A tyrosine lies on a strand of the target, a PqqD family protein from Nocardiopsaceae, and all three CDRs of the starting nanobody gathered around its ring. Structures were modelled, and every change in binding was a prediction, not a measurement.

Target sequence: MVKLKSTVKISANEEGALLLDTKRGTYWHLNAVGIRLAEALDVERSVDELVLTVTTDFDVPPDVARRDVRKLLRDMKKARLVEGRIA

Starting nanobody: QVQLVESGGGLVQAGGSLRLSCAASESTSRILAMGWFRQAPGPEREFVATIISFDGATYYRNSVKGRFTISRDNAKNTVYLQMNNMKPEDTAVYYCAAALASDYEFGPVDKYWGQGTQVTVSS

Folding the sequences together gives this model.
Amino acid sequence: MVKLKSTVKISANEEGALLLDTKRGTYWHLNAVGIRLAEALDVERSVDELVLTVTTDFDVPPDVARRDVRKLLRDMKKARLVEGRIA
Amino acid sequence: QVQLVESGGGLVQAGGSLRLSCAASESTSRILAMGWFRQAPGPEREFVATIISFDGATYYRNSVKGRFTISRDNAKNTVYLQMNNMKPEDTAVYYCAAALASDYEFGPVDKYWGQGTQVTVSS
Repeated sequence: MVKLKSTVKISANEEGALLLDTKRGTYWHLNAVGIRLAEALDVERSVDELVLTVTTDFDVPPDVARRDVRKLLRDMKKARLVEGRIA
Repeated sequence: QVQLVESGGGLVQAGGSLRLSCAASESTSRILAMGWFRQAPGPEREFVATIISFDGATYYRNSVKGRFTISRDNAKNTVYLQMNNMKPEDTAVYYCAAALASDYEFGPVDKYWGQGTQVTVSS
């Protein structure tokens, strides 16, 4: 189960999106898939739930979605934006 | 290319107030946030405050909450940092920054920085 840290905020509009780490003062770019996943991570989510979100909202095969979700979560954890365990 | 110009730095007694200004050279919808960072002697600039362009939401470093206020004048492409009840620990060079939209999948945002303005708080 994975969740955005409470100190991480989302800013998104038609021109783009970012995550703001209010504790460290760092800004992070996201693409459309990343924004949708970050929005879902306002509560604890499993990898399976996130994969379902991607396959439902974007026309991608499940294997591709799973790979991309896991990569994003690893990158966000390395950046200290999320908490929990990536299963 | 966005250019940022800070002003308003100086010397202030502990408990006093200063107001910093940061004018952006042009308005662009690609600016997603503007903010203030500061650097005391040490390796890193620390976050102070940010304001989000599209909804005006503000966020602060915990040590300045209740004392500092970030605001924006949309007509002038200028953000302000009102610093009240200042402490010697607030002494630093203050930098204005702008975060612009990008097409990257995930990664750190390149910020555009101002030249910095010195703020010194004497005890």

Residues are numbered sequentially along each chain, not by an antibody scheme. The tyrosine is target Tyr27. Each mutant was compared with the parent sequence, the best design up to that point.

The first edit was Gly107→Tyr, where the CDR3 backbone hydrogen-bonded to the backbone of target His29. It was predicted to be deleterious and was not kept. No reliable pose emerged, perhaps because such close backbone pairing leaves little room for a side chain.

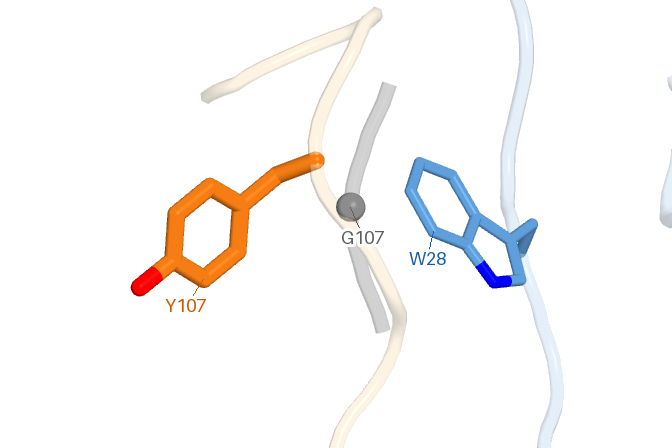
Gly107→Tyr beside target Trp28, with the old side chain gray, the new one orange and target residues blue. These views use one predicted model apiece and draw its polar contacts as dashes; the text goes by what most predictions agree on, which may be fewer bonds.

Asp103→Pro + Lys111→Leu changed a CDR3 residue with no persistent contact and another that lay against target Tyr27. Predicted affinity was much higher, and this mutant became the parent sequence. Leu111 still met Tyr27, Pro103 made no lasting contact, and binder Phe54 reached target Leu18. Leucine may suit the aromatic ring better than a charged lysine, and proline may stiffen the loop, but neither was tested alone.

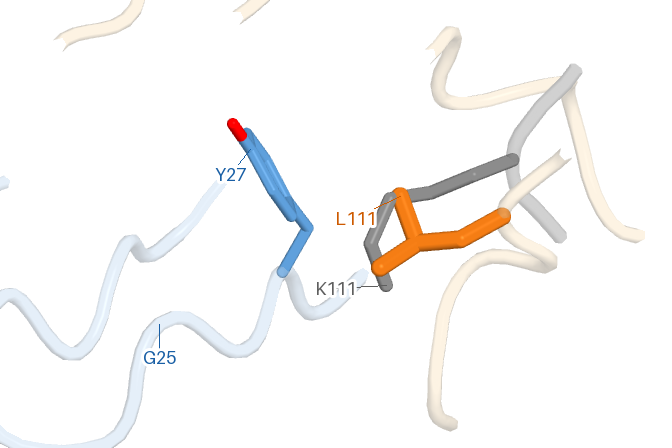
Lys111→Leu with target Gly25 and Tyr27.

In Leu32→Thr + Pro108→Tyr, the original CDR1 leucine touched target Leu18 and the CDR3 proline touched target Trp28. The modelled interaction got weaker, and the parent stayed. Both contacts survived, and Tyr108 added target Thr26. Threonine may have covered Leu18 less well, although either edit could have been responsible.

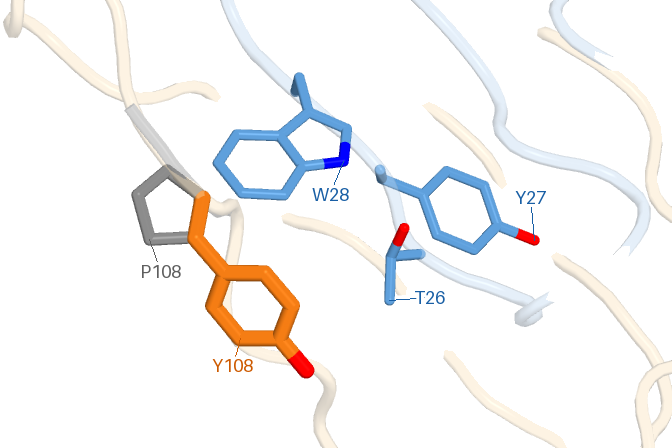
Pro108→Tyr with target Thr26, Tyr27 and Trp28.

Leu32→Val + Glu105→Tyr revisited the Leu18 contact and altered a CDR3 residue whose backbone bonded to target Asn31. The pair was discarded after a large predicted loss. Val32 retained Leu18, while Tyr105 kept the backbone bond and added hydrogen bonds to target Lys71 and Asp75. These contacts do not explain the loss, but show that extra hydrogen bonds need not improve a design.

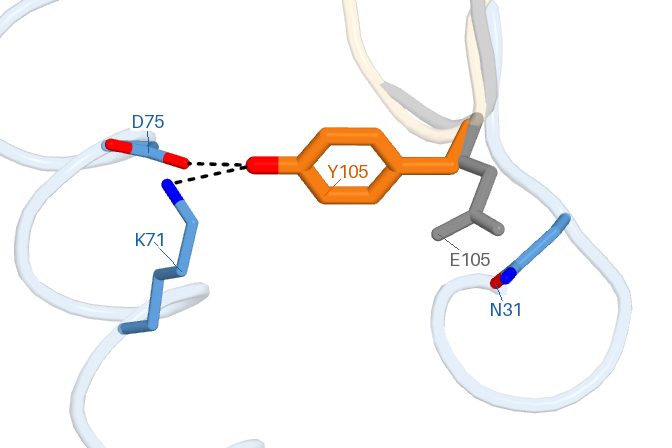
Glu105→Tyr with target Asn31, Lys71 and Asp75.

Next came Ala33→Asp + Phe54→Lys. Ala33 of CDR1 rested on target Tyr27, and Phe54 of CDR2 spread across target Ser11 to Asn13 and Gly16 to Leu18. The mutant was predicted to be neutral and was not adopted. Asp33 hydrogen-bonded to Ser11 and Tyr27, whereas Lys54 touched only Asn13. New polar bonds may have offset the lost aromatic packing.

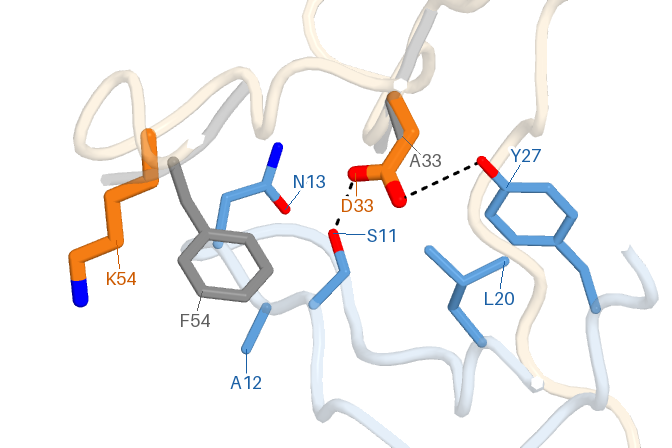
Phe54→Lys + Ala33→Asp with target Ser11, Asn13 and Tyr27, the old binder overlaid on the new pose.

Ile52→Val shortened a CDR2 side chain touching target Ser11 and Leu18. It was computed to be unfavorable and was dropped. Valine reached only Ser11, suggesting that isoleucine's extra carbon helped fill the space beside Leu18.

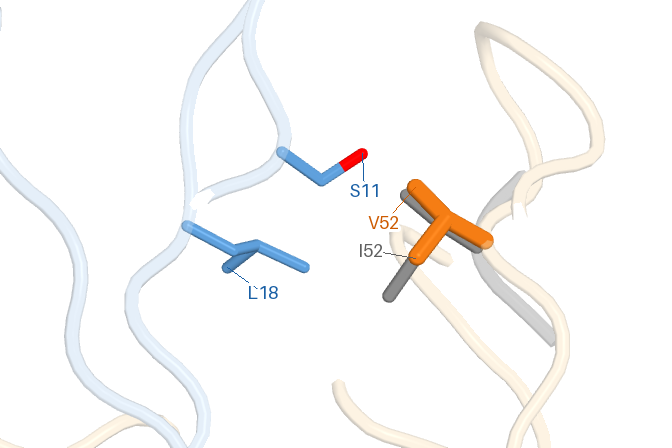
Ile52→Val with target Ser11 and Leu18.

Gly107→Thr returned to the glycine paired with the backbone of target His29. Predicted affinity was much lower, so glycine remained. The His29 bond persisted, but binder Ile52 and Phe54 left target Leu18, and binder Glu105 lost its bond to target Asn31. As with tyrosine, a side chain here probably disturbed the fit of the loop.

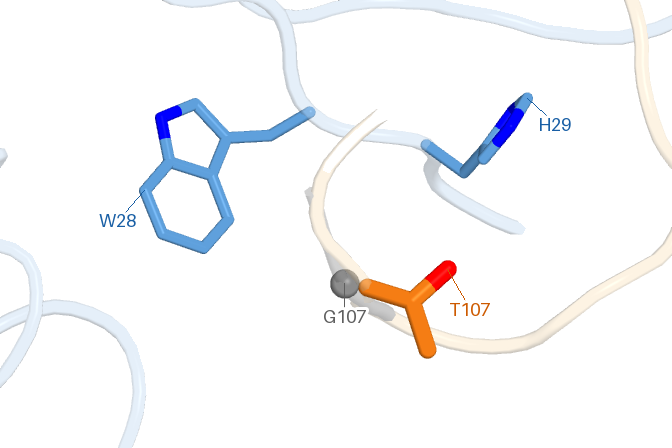
Gly107→Thr with target Trp28 and His29.

Ala101→Pro altered a CDR3 residue with no consistent target contact. The result was a predicted loss, and the edit was set aside. Proline made no contact either, but binder Phe54 lost its backbone bond to target Asn13 and its packing on Ala17. The constrained backbone may have shifted the binder's seating.

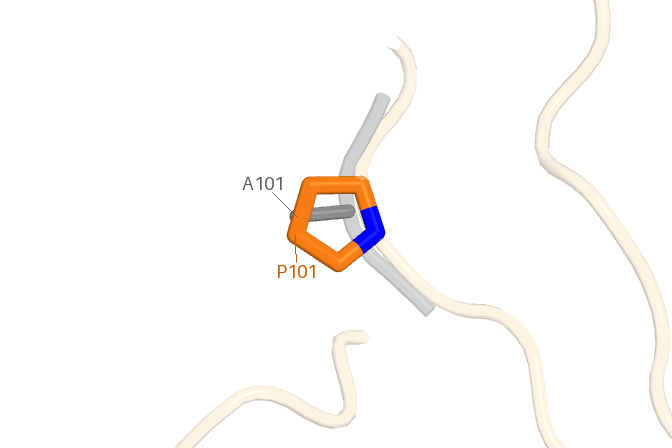
Ala101→Pro, with no target residue near enough to be drawn.

Leu100→Pro + Pro108→Glu combined a CDR3 position lacking stable contacts with the proline on target Trp28. This mutant was predicted to be beneficial and became the parent sequence. Pro100 stayed clear of the target, while Glu108 lay against both Thr26 and Trp28. Binder Arg30 and Tyr59 gained hydrogen bonds to the target's Glu15 backbone and Ser11, respectively, although Ile52 and Phe54 left Leu18. Either glutamate's reach or a better-ordered loop could account for the gain.

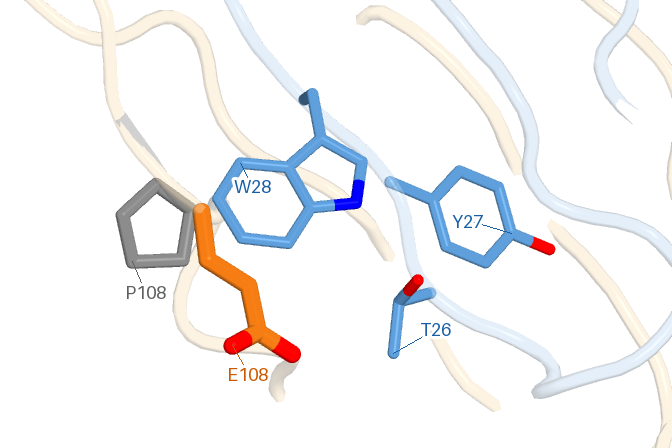
Pro108→Glu with target Thr26, Tyr27 and Trp28.

Thr50→Met + Tyr59→Val replaced two hydroxyl-bearing CDR2 residues. Thr50 touched target Leu20 and hydrogen-bonded to Tyr27; Tyr59 lay on target Lys9 and Leu20 and bonded to Ser11 and the Ile10 backbone. The pair was computed to be strongly unfavorable and was rejected. The binder could not be placed with confidence, plausibly because neither replacement could make those bonds.

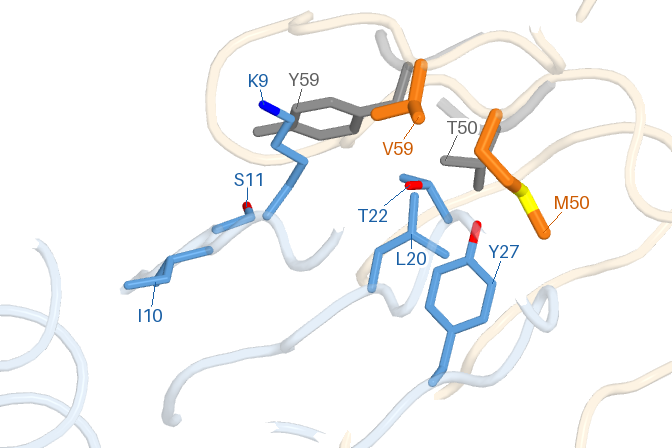
Tyr59→Val + Thr50→Met with target Lys9, Ile10, Ser11, Leu20 and Tyr27.

Tyr59→Lys changed that same tyrosine alone. The modelled interaction got much weaker, and tyrosine was retained. Lysine still touched target Lys9 and Leu20 but bonded to neither Ile10 nor Ser11. The position seems to need a hydroxyl held out on a rigid ring, and a positive charge beside Lys9 may have added to the cost.

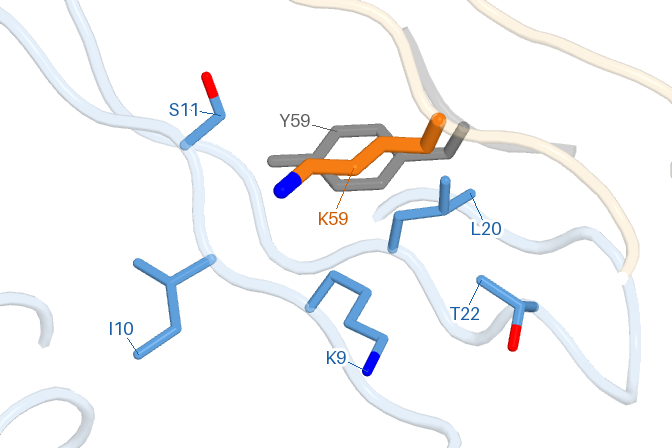
Tyr59→Lys with target Lys9, Ile10, Ser11 and Leu20.

In Asp55→Gly + Ser102→Asp, the CDR2 aspartate had grazed target Ser11 to Asn13, and the CDR3 serine had rested on target His29. A large predicted loss left the parent unchanged. Gly55 had no lasting contact, Asp102 only brushed His29, and binder Tyr59 lost its Ser11 bond. Binder Arg30 traded its backbone bond with target Glu15 for a salt bridge. A looser CDR2 or a poorly placed charge could have been the cause.

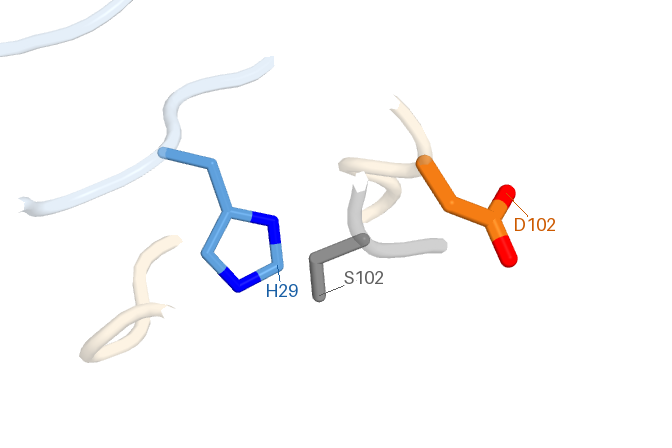
Ser102→Asp beside target His29.

Glu108→Val replaced the side chain lying on target Thr26 and Trp28. It was predicted to be strongly deleterious and was not kept. Valine touched only Trp28, binder Phe47 left target Leu20, and Tyr59 again lost Ser11. A short, branched, nonpolar residue was apparently a poor substitute for the long, polar glutamate.

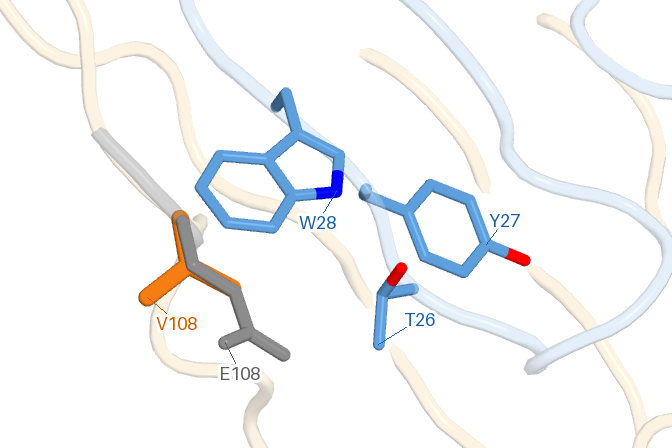
Glu108→Val with target Thr26, Tyr27 and Trp28.

Ser102→Gly removed the side chain resting on target His29. Predicted affinity was higher, and the mutant became the parent sequence. Glycine scarcely met His29, and the backbone bonds from binder Tyr104 and Glu105 to target His29 and Asn31 disappeared. The contacts do not explain the gain; glycine may have relieved strain in CDR3.

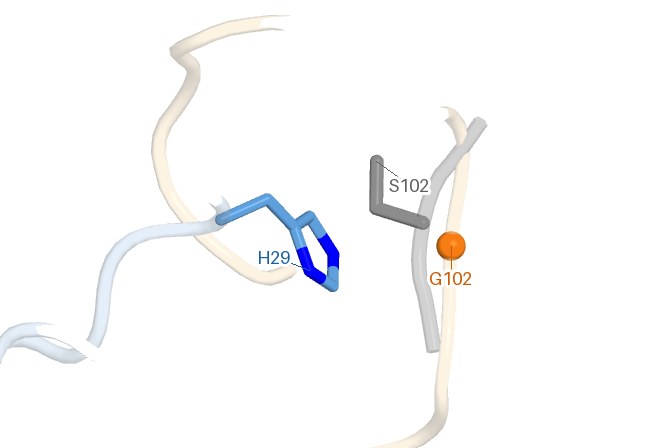
Ser102→Gly beside target His29.

Leu32→Tyr + Glu108→Leu changed the residues on target Leu18 and on target Thr26 and Trp28. The pair was computed to be highly unfavorable and was discarded. Leu108 kept both neighbors, and Tyr32 hydrogen-bonded to target Ser11, Asn13 and Gly16. However, binder Phe54 lost its Asn13 bond and Gly16 contact, and Ala33 left Tyr27. The tyrosine may have crowded Phe54, though losing glutamate could also have mattered.

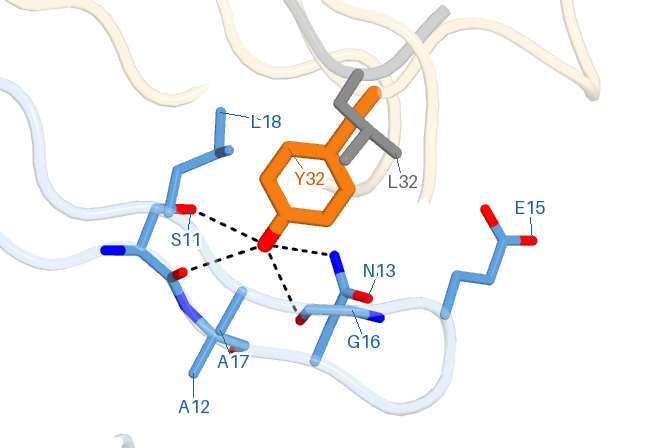
Leu32→Tyr with target Ser11, Asn13, Gly16 and Leu18.

Gly35→Leu + Glu108→Asp enlarged a CDR1 residue that just skimmed target Tyr27 and shortened the glutamate on Thr26 and Trp28. Predicted affinity fell sharply, and the parent stood. No dependable pose was obtained. Leucine may have obstructed Tyr27, or aspartate may have been too short.

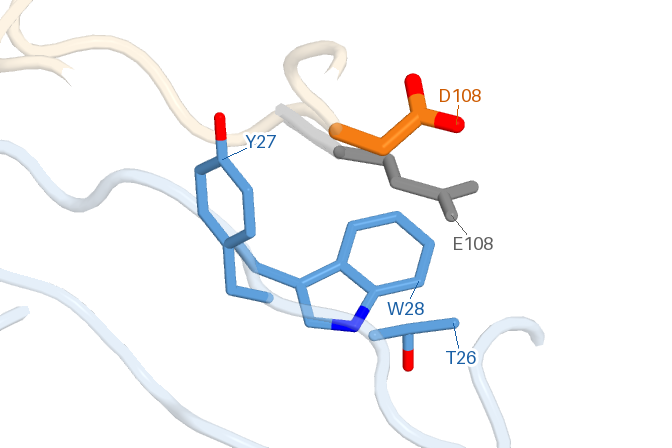
Glu108→Asp with target Thr26, Tyr27 and Trp28.

Pro103→Asp + Phe106→Arg altered a proline in glancing contact with target His29 and a CDR3 phenylalanine nestled among target Trp28, Leu30, Leu72, Asp75, Met76 and Leu81. The modelled interaction got far weaker, and neither edit was kept. Asp103 made no steady contact. Arg106 formed a salt bridge with target Asp68 but retained only Leu30 and Leu72. A charged group probably suited this largely hydrophobic pocket poorly, although reversing the earlier proline edit may have contributed.

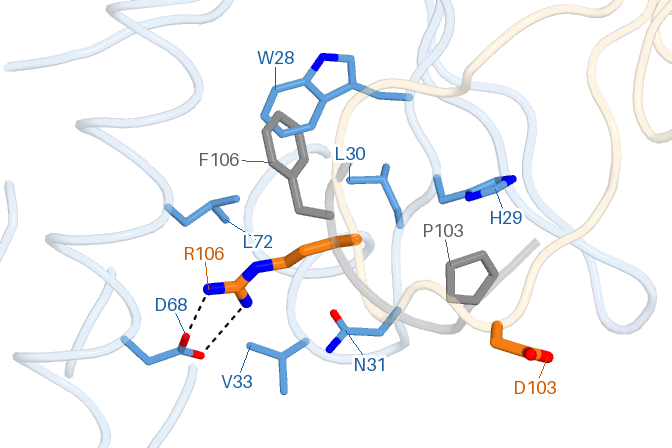
Phe106→Arg + Pro103→Asp with target Trp28, His29, Leu30, Asp68 and Leu72.

The best design carried Leu100→Pro + Ser102→Gly + Asp103→Pro + Pro108→Glu + Lys111→Leu, all in CDR3. Its interface was modelled with confidence, and its predicted affinity was much higher than that of the starting nanobody.

Final nanobody: QVQLVESGGGLVQAGGSLRLSCAASESTSRILAMGWFRQAPGPEREFVATIISFDGATYYRNSVKGRFTISRDNAKNTVYLQMNNMKPEDTAVYYCAAAPAGPYEFGEVDLYWGQGTQVTVSS

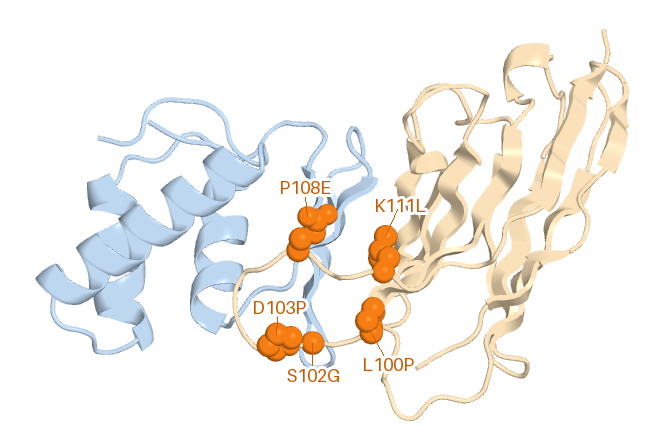
The final complex, with the target pale blue, the binder pale orange and side chains that differ from the start as orange spheres.

Against this target, the predictions favor a CDR3 that pairs with the backbone of target Tyr27 and His29 through binder Val109 and Gly107, and sets Phe106 into the hydrophobic pocket beside target Trp28. Target Tyr27 is best surrounded by mostly nonpolar side chains, including binder Phe37 and Leu111, with Thr50 supplying a hydrogen bond. On the neighboring strands, the favored binder residues are Tyr59 to bond to target Ser11, isoleucine over valine at 52, and Leu32 on target Leu18. The predictions also favor glutamate at binder position 108 and glycine at 102, while the prolines at 100 and 103 have support only from paired edits. They disfavor a side chain at 107, proline at 101, lysine at 59, valine at 108, and probably trading the aromatic anchor at 106 for a salt bridge.